# Antibody substitutions at the helical surface of a phage protein

The target is a phage protein, and the binder is an antibody Fv.

Target sequence: MEEMLGHTWILFMDVLENWPALVTVSLILSWLYRRFTKQQQCQLNDIQMHIKRIELLQAINHDYGLQVVGGIFDEYEALGGNHYAHDQFEQYKKKKMEEK

Starting binder: VH: EVQLQESGPSLVKPSQTLSLTCSVTGDDIAYNQWSWIRKFPGNKLEYMGYIYFGGNPVYHPSLKSRISITRDTSKNQYYLQLNSVTTEDTATYYCASSLDGVWGAGTTVTVSS VL: DIVLTQSPATLSVTPGDSVSLSCRASQSISENLHWYQQKSHESPRLLIKYATTRESGIPSRFSGSGSGTDFTLSINSVETEDFGMYFCQQTKSAPRTFGGGTKLEIK

The site is mostly helical, taking in Met49 and residues between Leu66 and Met97, with a short loop at Gly80, Gly81 and Asn82. All structures and changes in binding described here are predictions, not measurements.

The prefixes H: and L: mark the binder's heavy and light chains, each numbered sequentially, and residues without a prefix belong to the target. Every mutant is made from the running best, initially the starting binder, and compared with it.

## The heavy-chain loops

Q: What does H:Y31W do in CDR-H1?

A: It is predicted to be neutral and is not kept. Like the tyrosine, H:Trp31 lies against Leu66 and hydrogen-bonds to Lys93 through its backbone. The larger ring also reaches Gln67 and Met97, and H:Asp100 no longer sits near the like-charged Glu90. These apparent gains do not explain the unchanged ranking.

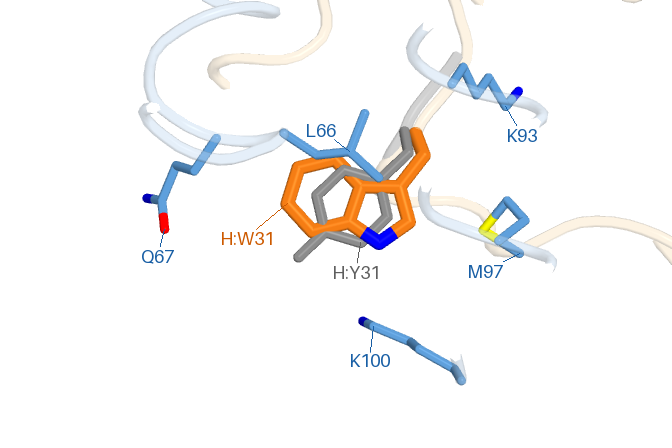
H:Y31W near Leu66, Gln67, Lys93 and Met97, with the old side chain gray, the new one orange and target residues blue. Each close-up shows one of several predicted models, with close polar atoms joined by dashes; the discussion ignores those that don't recur across predictions.

Q: How does H:D28R/H:Y52A/H:F53R, spanning CDR-H1 and CDR-H2, compare?

A: It ranks worse, and no reliable complex emerges. H:Asp28 only grazed Met97, but H:Tyr52 rested on Asp74, and H:Phe53 covered Gly70, Phe73, Asp74 and Phe89. Removing both rings and putting a charge on a largely nonpolar patch may be responsible.

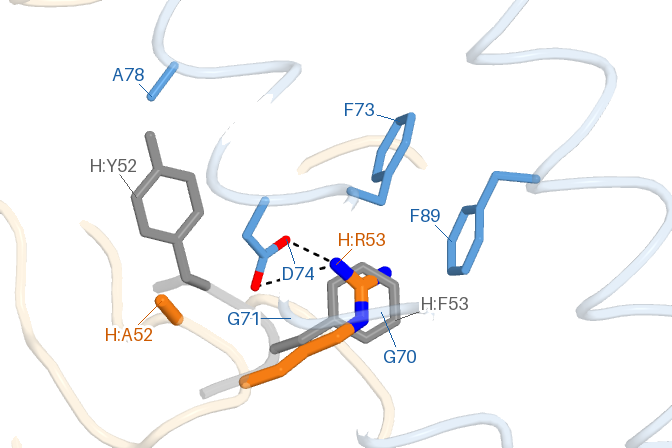
H:Y52A/H:F53R with Gly70, Phe73, Asp74 and Phe89.

Q: What follows from H:D27A/H:Y31F in CDR-H1 together with H:L99I in CDR-H3?

A: Computed binding goes down. Alanine cannot form the salt bridge that H:Asp27 made with Lys93. H:Phe31 keeps Leu66 but loses the backbone bond to Lys93, while H:Ile99 keeps Phe73, Phe89 and Glu90 but loses His86. A new salt bridge from H:Asp100 to Lys93 apparently falls short of compensating.

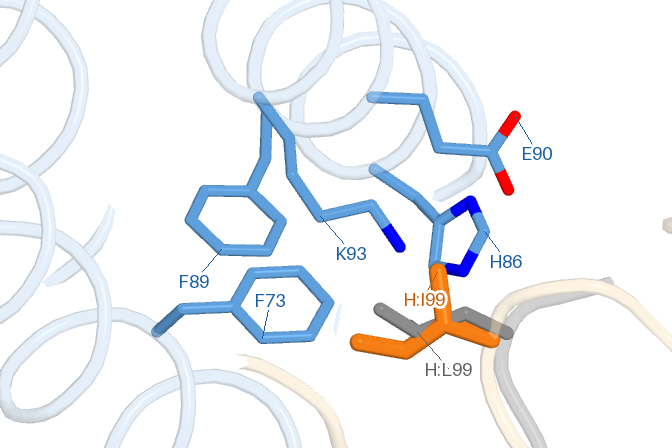
H:L99I with Phe73, His86, Phe89 and Glu90.

Q: What is the effect of H:Y31K/H:Y52F/H:L99K, one substitution in each heavy-chain loop?

A: The predicted effect is strongly negative, and the binder's placement becomes uncertain. H:Tyr31 lay by Leu66 and Lys93, and H:Leu99 against Phe73 and Phe89, both unpromising settings for a positive charge. The lysines seem likelier causes than the hydroxyl removed from H:Tyr52 beside Asp74.

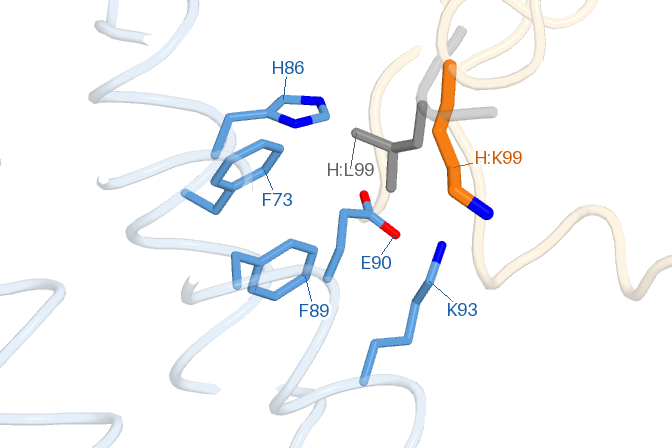
H:L99K with Phe73, His86, Phe89 and Glu90.

Q: How does H:Y31W/H:Y52I/H:G54F fare?

A: It is expected to hurt. H:Trp31 touches Leu66 and Met97 and retains its bond to Lys93, and H:Ile52 still meets Asp74. H:Phe54 spreads over Gln67, Gly70 and Gly71, but the glycine's backbone hydrogen bond to Asp74 is gone. Since H:Y31W alone is neutral, suspicion falls on the CDR-H2 pair.

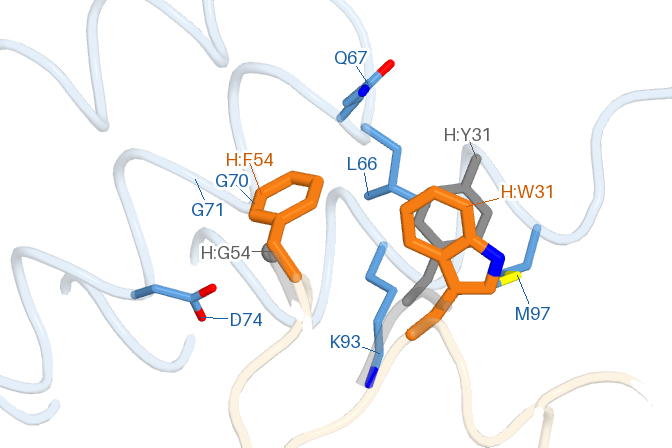
H:Y31W/H:G54F with Leu66, Gln67, Gly70, Asp74 and Met97.

Q: What happens with H:Y52H/H:F53W in CDR-H2?

A: Computed binding falls, and the model gives no dependable arrangement. The original rings lay against Asp74, with H:Phe53 also over Gly70. Glycine lets a side chain come very close to a helix, and tryptophan may be too bulky for that fit.

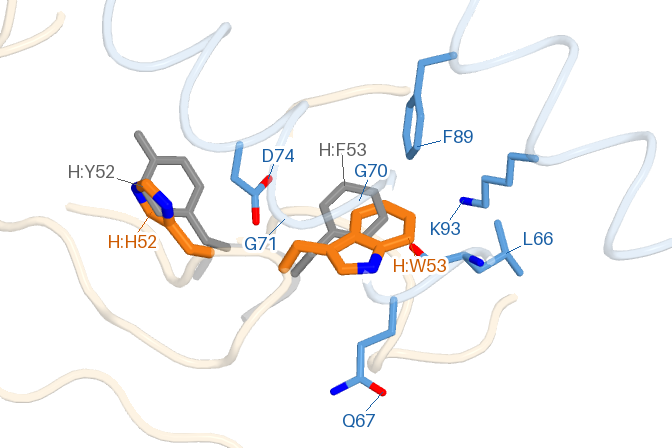
H:Y52H/H:F53W with Gly70, Asp74 and Phe89.

Q: What about H:Y52H alone?

A: Its predicted effect is neutral, so the starting binder stays. Histidine preserves the contact with Asp74 and adds a hydrogen bond to it. That may be offset by losses elsewhere: the H:Gly54 bond to Asp74, H:Phe53 against Phe73, and H:Leu99 against His86. The result implicates H:Trp53, alone or in combination, in the previous mutant's decline.

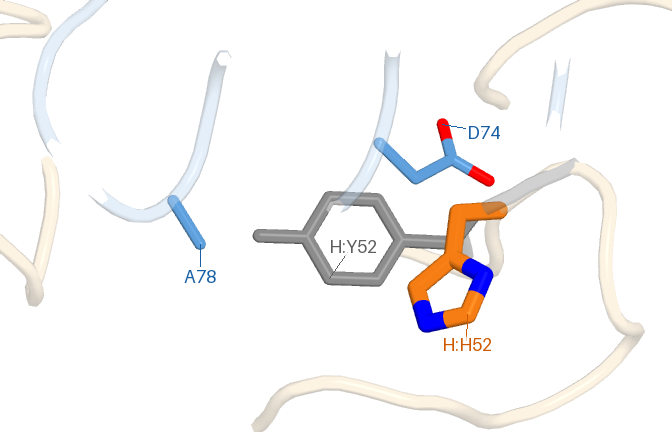
H:Y52H with Asp74 and Ala78.

Q: What do the arginines of H:N32R/H:G54R do in CDR-H1 and CDR-H2?

A: They are predicted to be deleterious. H:Arg54 keeps the backbone bond to Asp74, touches Gly71 and pairs with Glu75. However, H:Arg32 brings a positive charge near Lys93, which the asparagine only brushed. The H:Asp27 salt bridge disappears, as does some packing on Phe73 and Phe89. Repulsion at Lys93 plausibly outweighs the new ion pair.

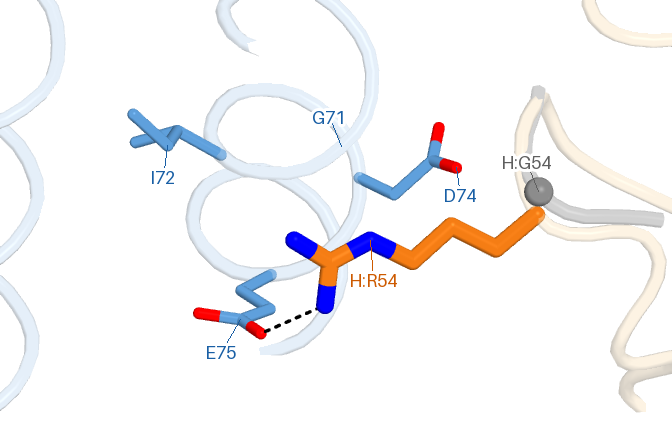
H:G54R with Gly71, Asp74 and Glu75.

Q: How does the charge reversal H:D27R in CDR-H1 rank?

A: It ranks worse. Arginine reaches Met97, but the salt bridge to Lys93 becomes an encounter between like charges. H:Leu99 also loses His86, Phe89 and Glu90. This single substitution suggests that an acid suits the position facing Lys93.

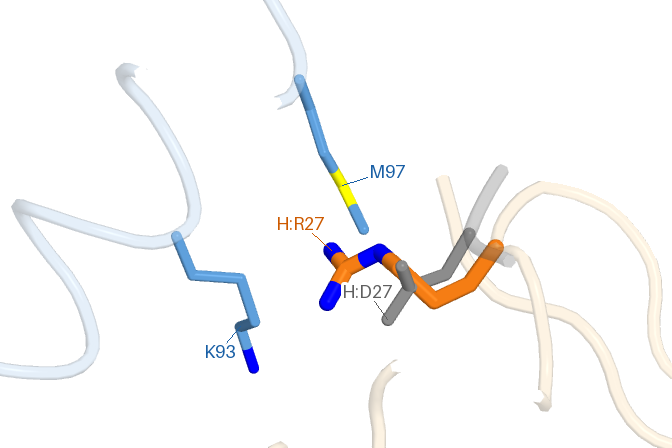
H:D27R with Lys93 and Met97.

## The light chain and CDR-H1

Q: What comes of L:K49Q/L:T53I, in the framework and adjoining CDR-L2?

A: Computed binding goes up, and this mutant becomes the running best. L:Lys49 skimmed His83, and the glutamine skims both His83 and His86. L:Ile53 rests on His83 as the threonine did, while the H:Leu99 backbone gains a hydrogen bond to His86. Less positive charge and more nonpolar surface may suit these histidines, but the two effects cannot be separated.

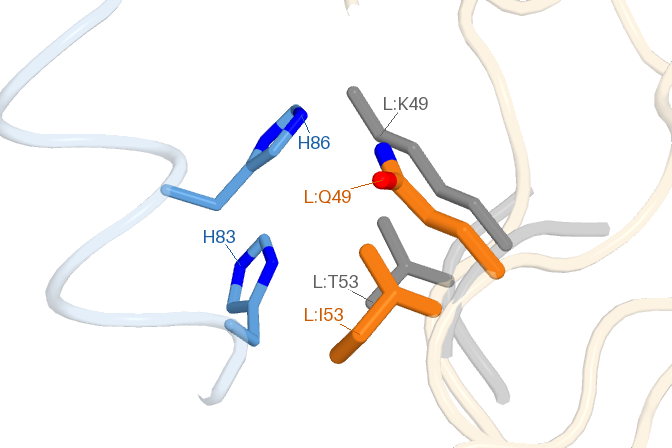
L:K49Q/L:T53I with His83 and His86.

Q: What does H:D28Y/L:K92R do in CDR-H1 and CDR-L3?

A: The ranking is about the same, and neither substitution is retained. H:Tyr28 settles against Met97, which the aspartate hardly reached. H:Tyr31 also meets Met97, and H:Gln33 regains a hydrogen bond to Asp74. L:Arg92, like the lysine, remains at the fringe of Met49, Leu79 and Gly80, now grazing Gly81 too. Why the added contacts bring no predicted gain is unclear.

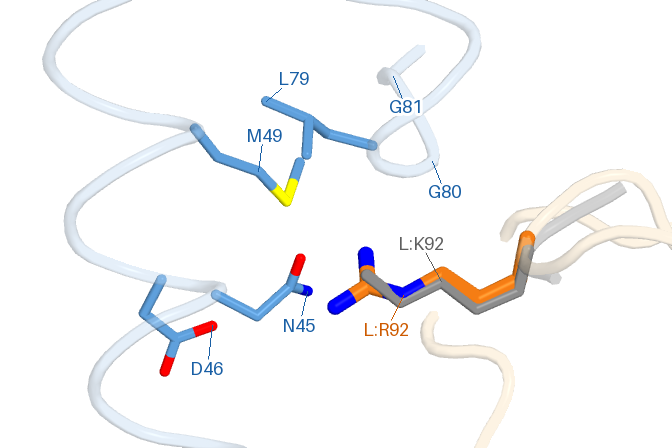
L:K92R with Met49, Leu79, Gly80 and Gly81.

Q: And H:D28Y/H:Q33I/L:T91S, in the same loops?

A: This combination is predicted to be beneficial and is carried forward as the running best. H:Tyr28 and H:Tyr31 again meet Met97. H:Ile33 exchanges the glutamine's marginal contact with Asp74 for hydrophobic packing against Phe73. L:Ser91 only brushes Gly80, as the threonine did. The Phe73 contact is an appealing explanation, though no mutant isolates it.

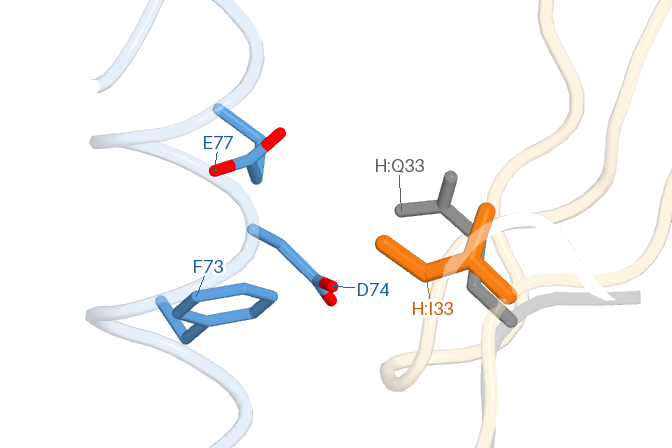
H:Q33I with Phe73, Asp74 and Glu77.

## CDR-H2 at Gly70 and Asp74

Q: What is expected of H:F53E with the framework substitution L:Q49T?

A: It is expected to hurt badly, and no trustworthy complex is obtained. H:Phe53 covered Gly70, Asp74 and Phe89, so glutamate would put an acid beside another acid on an otherwise nonpolar patch. That seems more serious than altering L:Gln49, which only skirted His83 and His86.

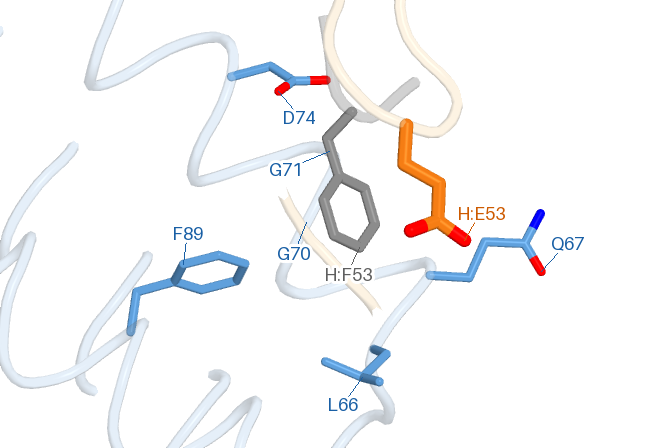
H:F53E laid onto the earlier design's pose, with Gly70, Asp74 and Phe89.

Q: Where does H:N32L/H:Y52H/H:F53Y rank?

A: It ranks far worse, with the binding geometry unresolved. H:Asn32 had little contact with Lys93, and H:Y52H beside Asp74 was neutral in the starting binder. The added hydroxyl of H:Tyr53 might crowd the patch at Gly70 and Phe89, or H:Leu32 might disturb its own loop.

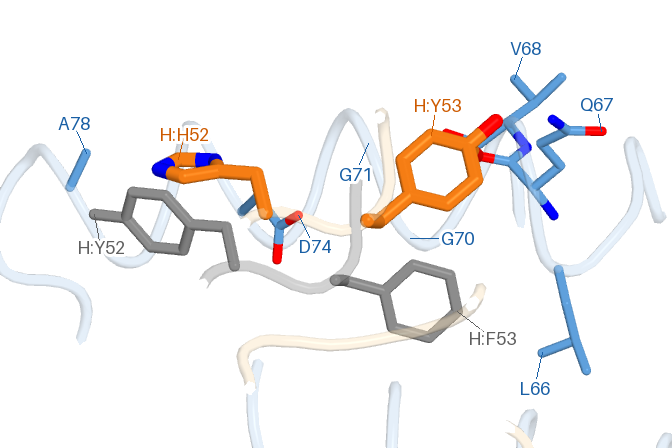
H:Y52H/H:F53Y with Leu66, Gly70, Asp74 and Ala78.

Q: What does H:F53I do by itself?

A: The predicted effect is positive, making this the running best. Isoleucine preserves the contacts with Gly70, Asp74 and Phe89, along with the backbone bond to Asp74. H:Tyr31 gains packing against Lys93, while H:Leu99 loses its packing on His86. An aromatic ring is evidently unnecessary here, and a compact hydrophobic side chain may fit the helix more comfortably.

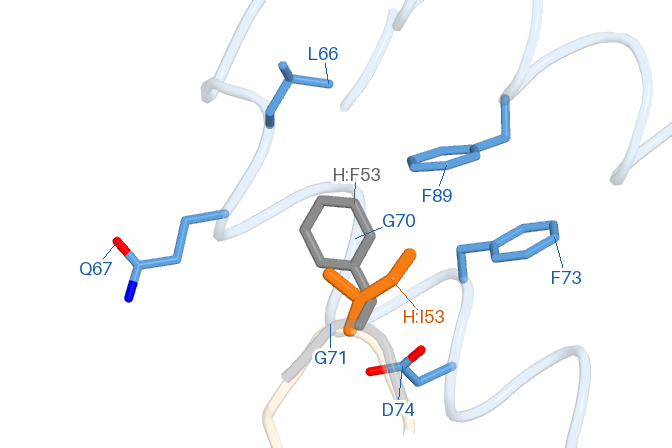
H:F53I with Gly70, Phe73, Asp74 and Phe89.

## Around Phe73 and His86

Q: How does H:Y52L/L:Y50R, in CDR-H2 and CDR-L2, perform?

A: Computed binding drops sharply. H:Leu52 keeps Asp74 but loses the tyrosine's contact with Ala78, and L:Arg50 keeps Asn82 and His83 but loses His86. L:Asn32 also gives up its bond to the Gly81 backbone, although L:Arg96 gains a salt bridge to Glu77. The broad tyrosine rings may cover these surfaces better than their replacements.

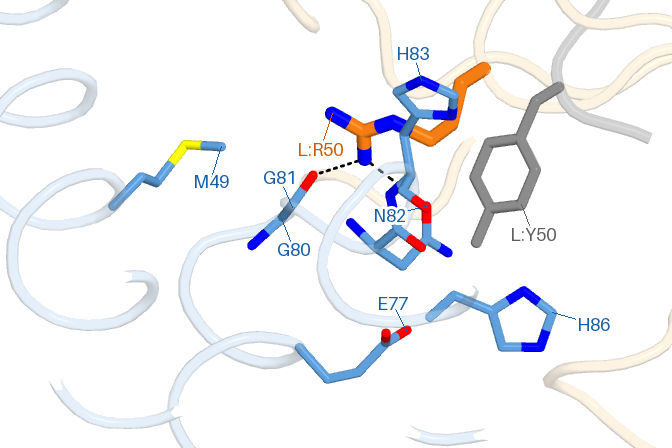
L:Y50R with Gly81, Asn82, His83 and His86.

Q: What results from H:I33V/H:L99G in CDR-H1 and CDR-H3?

A: The pair is predicted to be strongly deleterious. H:Val33 leaves Phe73 and merely grazes Asp74. H:Gly99 has no stable target contact, whereas the leucine met Phe73, Phe89 and Glu90 and bonded to His86. The binder shifts position, plausibly because both side chains that rested on Phe73 have been cut back.

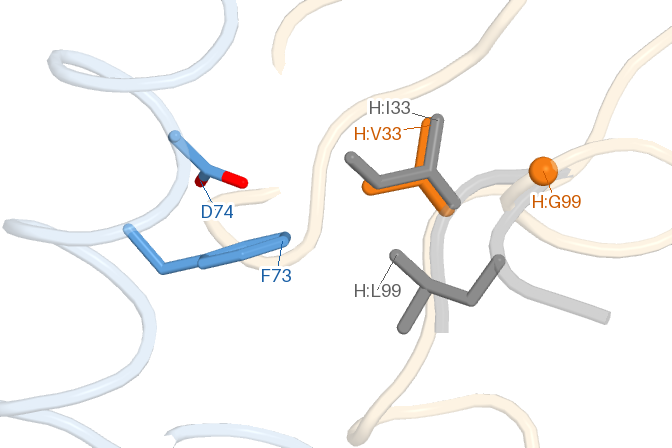
H:I33V/H:L99G with Phe73 and Asp74, the old binder laid onto the new pose.

Q: What is the outcome of H:Y28V/H:Y52N/H:L99K across the heavy-chain loops?

A: It ranks much worse. The binder moves, and H:Val28 loses Met97. H:Asn52 bonds to Glu75 instead of lying on Asp74 and Ala78, and H:Lys99 leaves the Phe73 and Phe89 patch for Tyr64. The H:Asp27 salt bridge and the packing of H:Tyr31 on Lys93 and Met97 also vanish. Both mutants containing H:L99K fare badly, suggesting that this patch disfavors lysine, though each carries other substitutions.

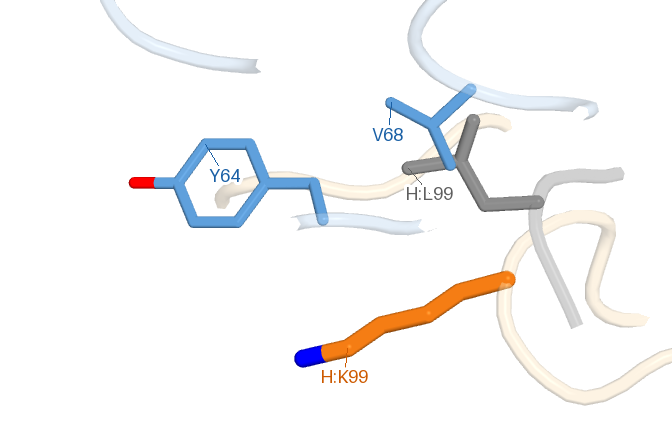
H:L99K with Tyr64 and Val68, the old binder laid onto the new pose.

## What this target wants from a binder

The best design overall carries H:D28Y/H:Q33I/H:F53I/L:K49Q/L:T53I/L:T91S. Its predicted binding is far better than that of the starting binder, and its interface is modelled with confidence.

Final binder: VH: EVQLQESGPSLVKPSQTLSLTCSVTGDYIAYNIWSWIRKFPGNKLEYMGYIYIGGNPVYHPSLKSRISITRDTSKNQYYLQLNSVTTEDTATYYCASSLDGVWGAGTTVTVSS VL: DIVLTQSPATLSVTPGDSVSLSCRASQSISENLHWYQQKSHESPRLLIQYATIRESGIPSRFSGSGSGTDFTLSINSVETEDFGMYFCQQSKSAPRTFGGGTKLEIK

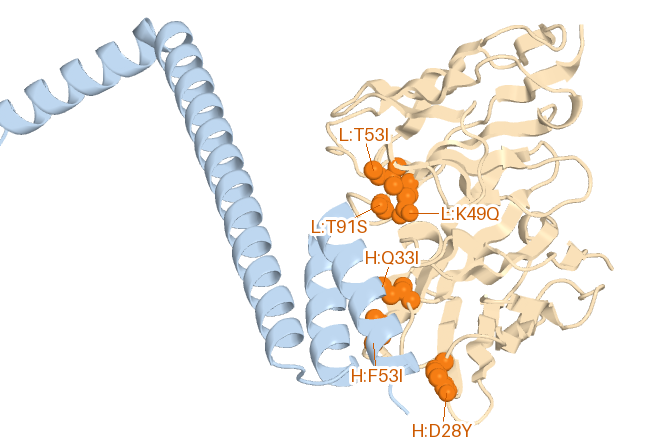
The whole final complex, with the target pale blue, the binder pale orange and side chains that differ from the start as orange spheres.

At the center, the predictions favor medium-sized hydrophobic side chains: H:Ile33 on Phe73, H:Ile53 on Gly70 and Phe89, and H:Leu99 on Phe73 and Phe89. Of these, only H:Ile53 is shown to help as a single substitution. Asp74 takes backbone hydrogen bonds from H:Ile53 and H:Gly54, and a ring at position 52, either tyrosine or histidine, is tolerated beside it.

Toward Lys93 and Met97, they favor the acid H:Asp27 for the salt bridge, with H:Tyr28 and H:Tyr31 supplying aromatic surface. In the light chain, L:Asn32 bonds to the backbone of Gly80 and Gly81, L:Tyr50 covers Asn82, His83 and His86, and the uncharged pair L:Gln49 and L:Ile53 suits the neighborhood of His83.

The predictions disfavor positive charge near Lys93. Mutants with a charged or larger residue at heavy-chain position 53, or with lysine or glycine at position 99, also rank worse, although all include other substitutions. Extra contacts or a new salt bridge do not reliably raise computed binding, especially when existing packing is lost.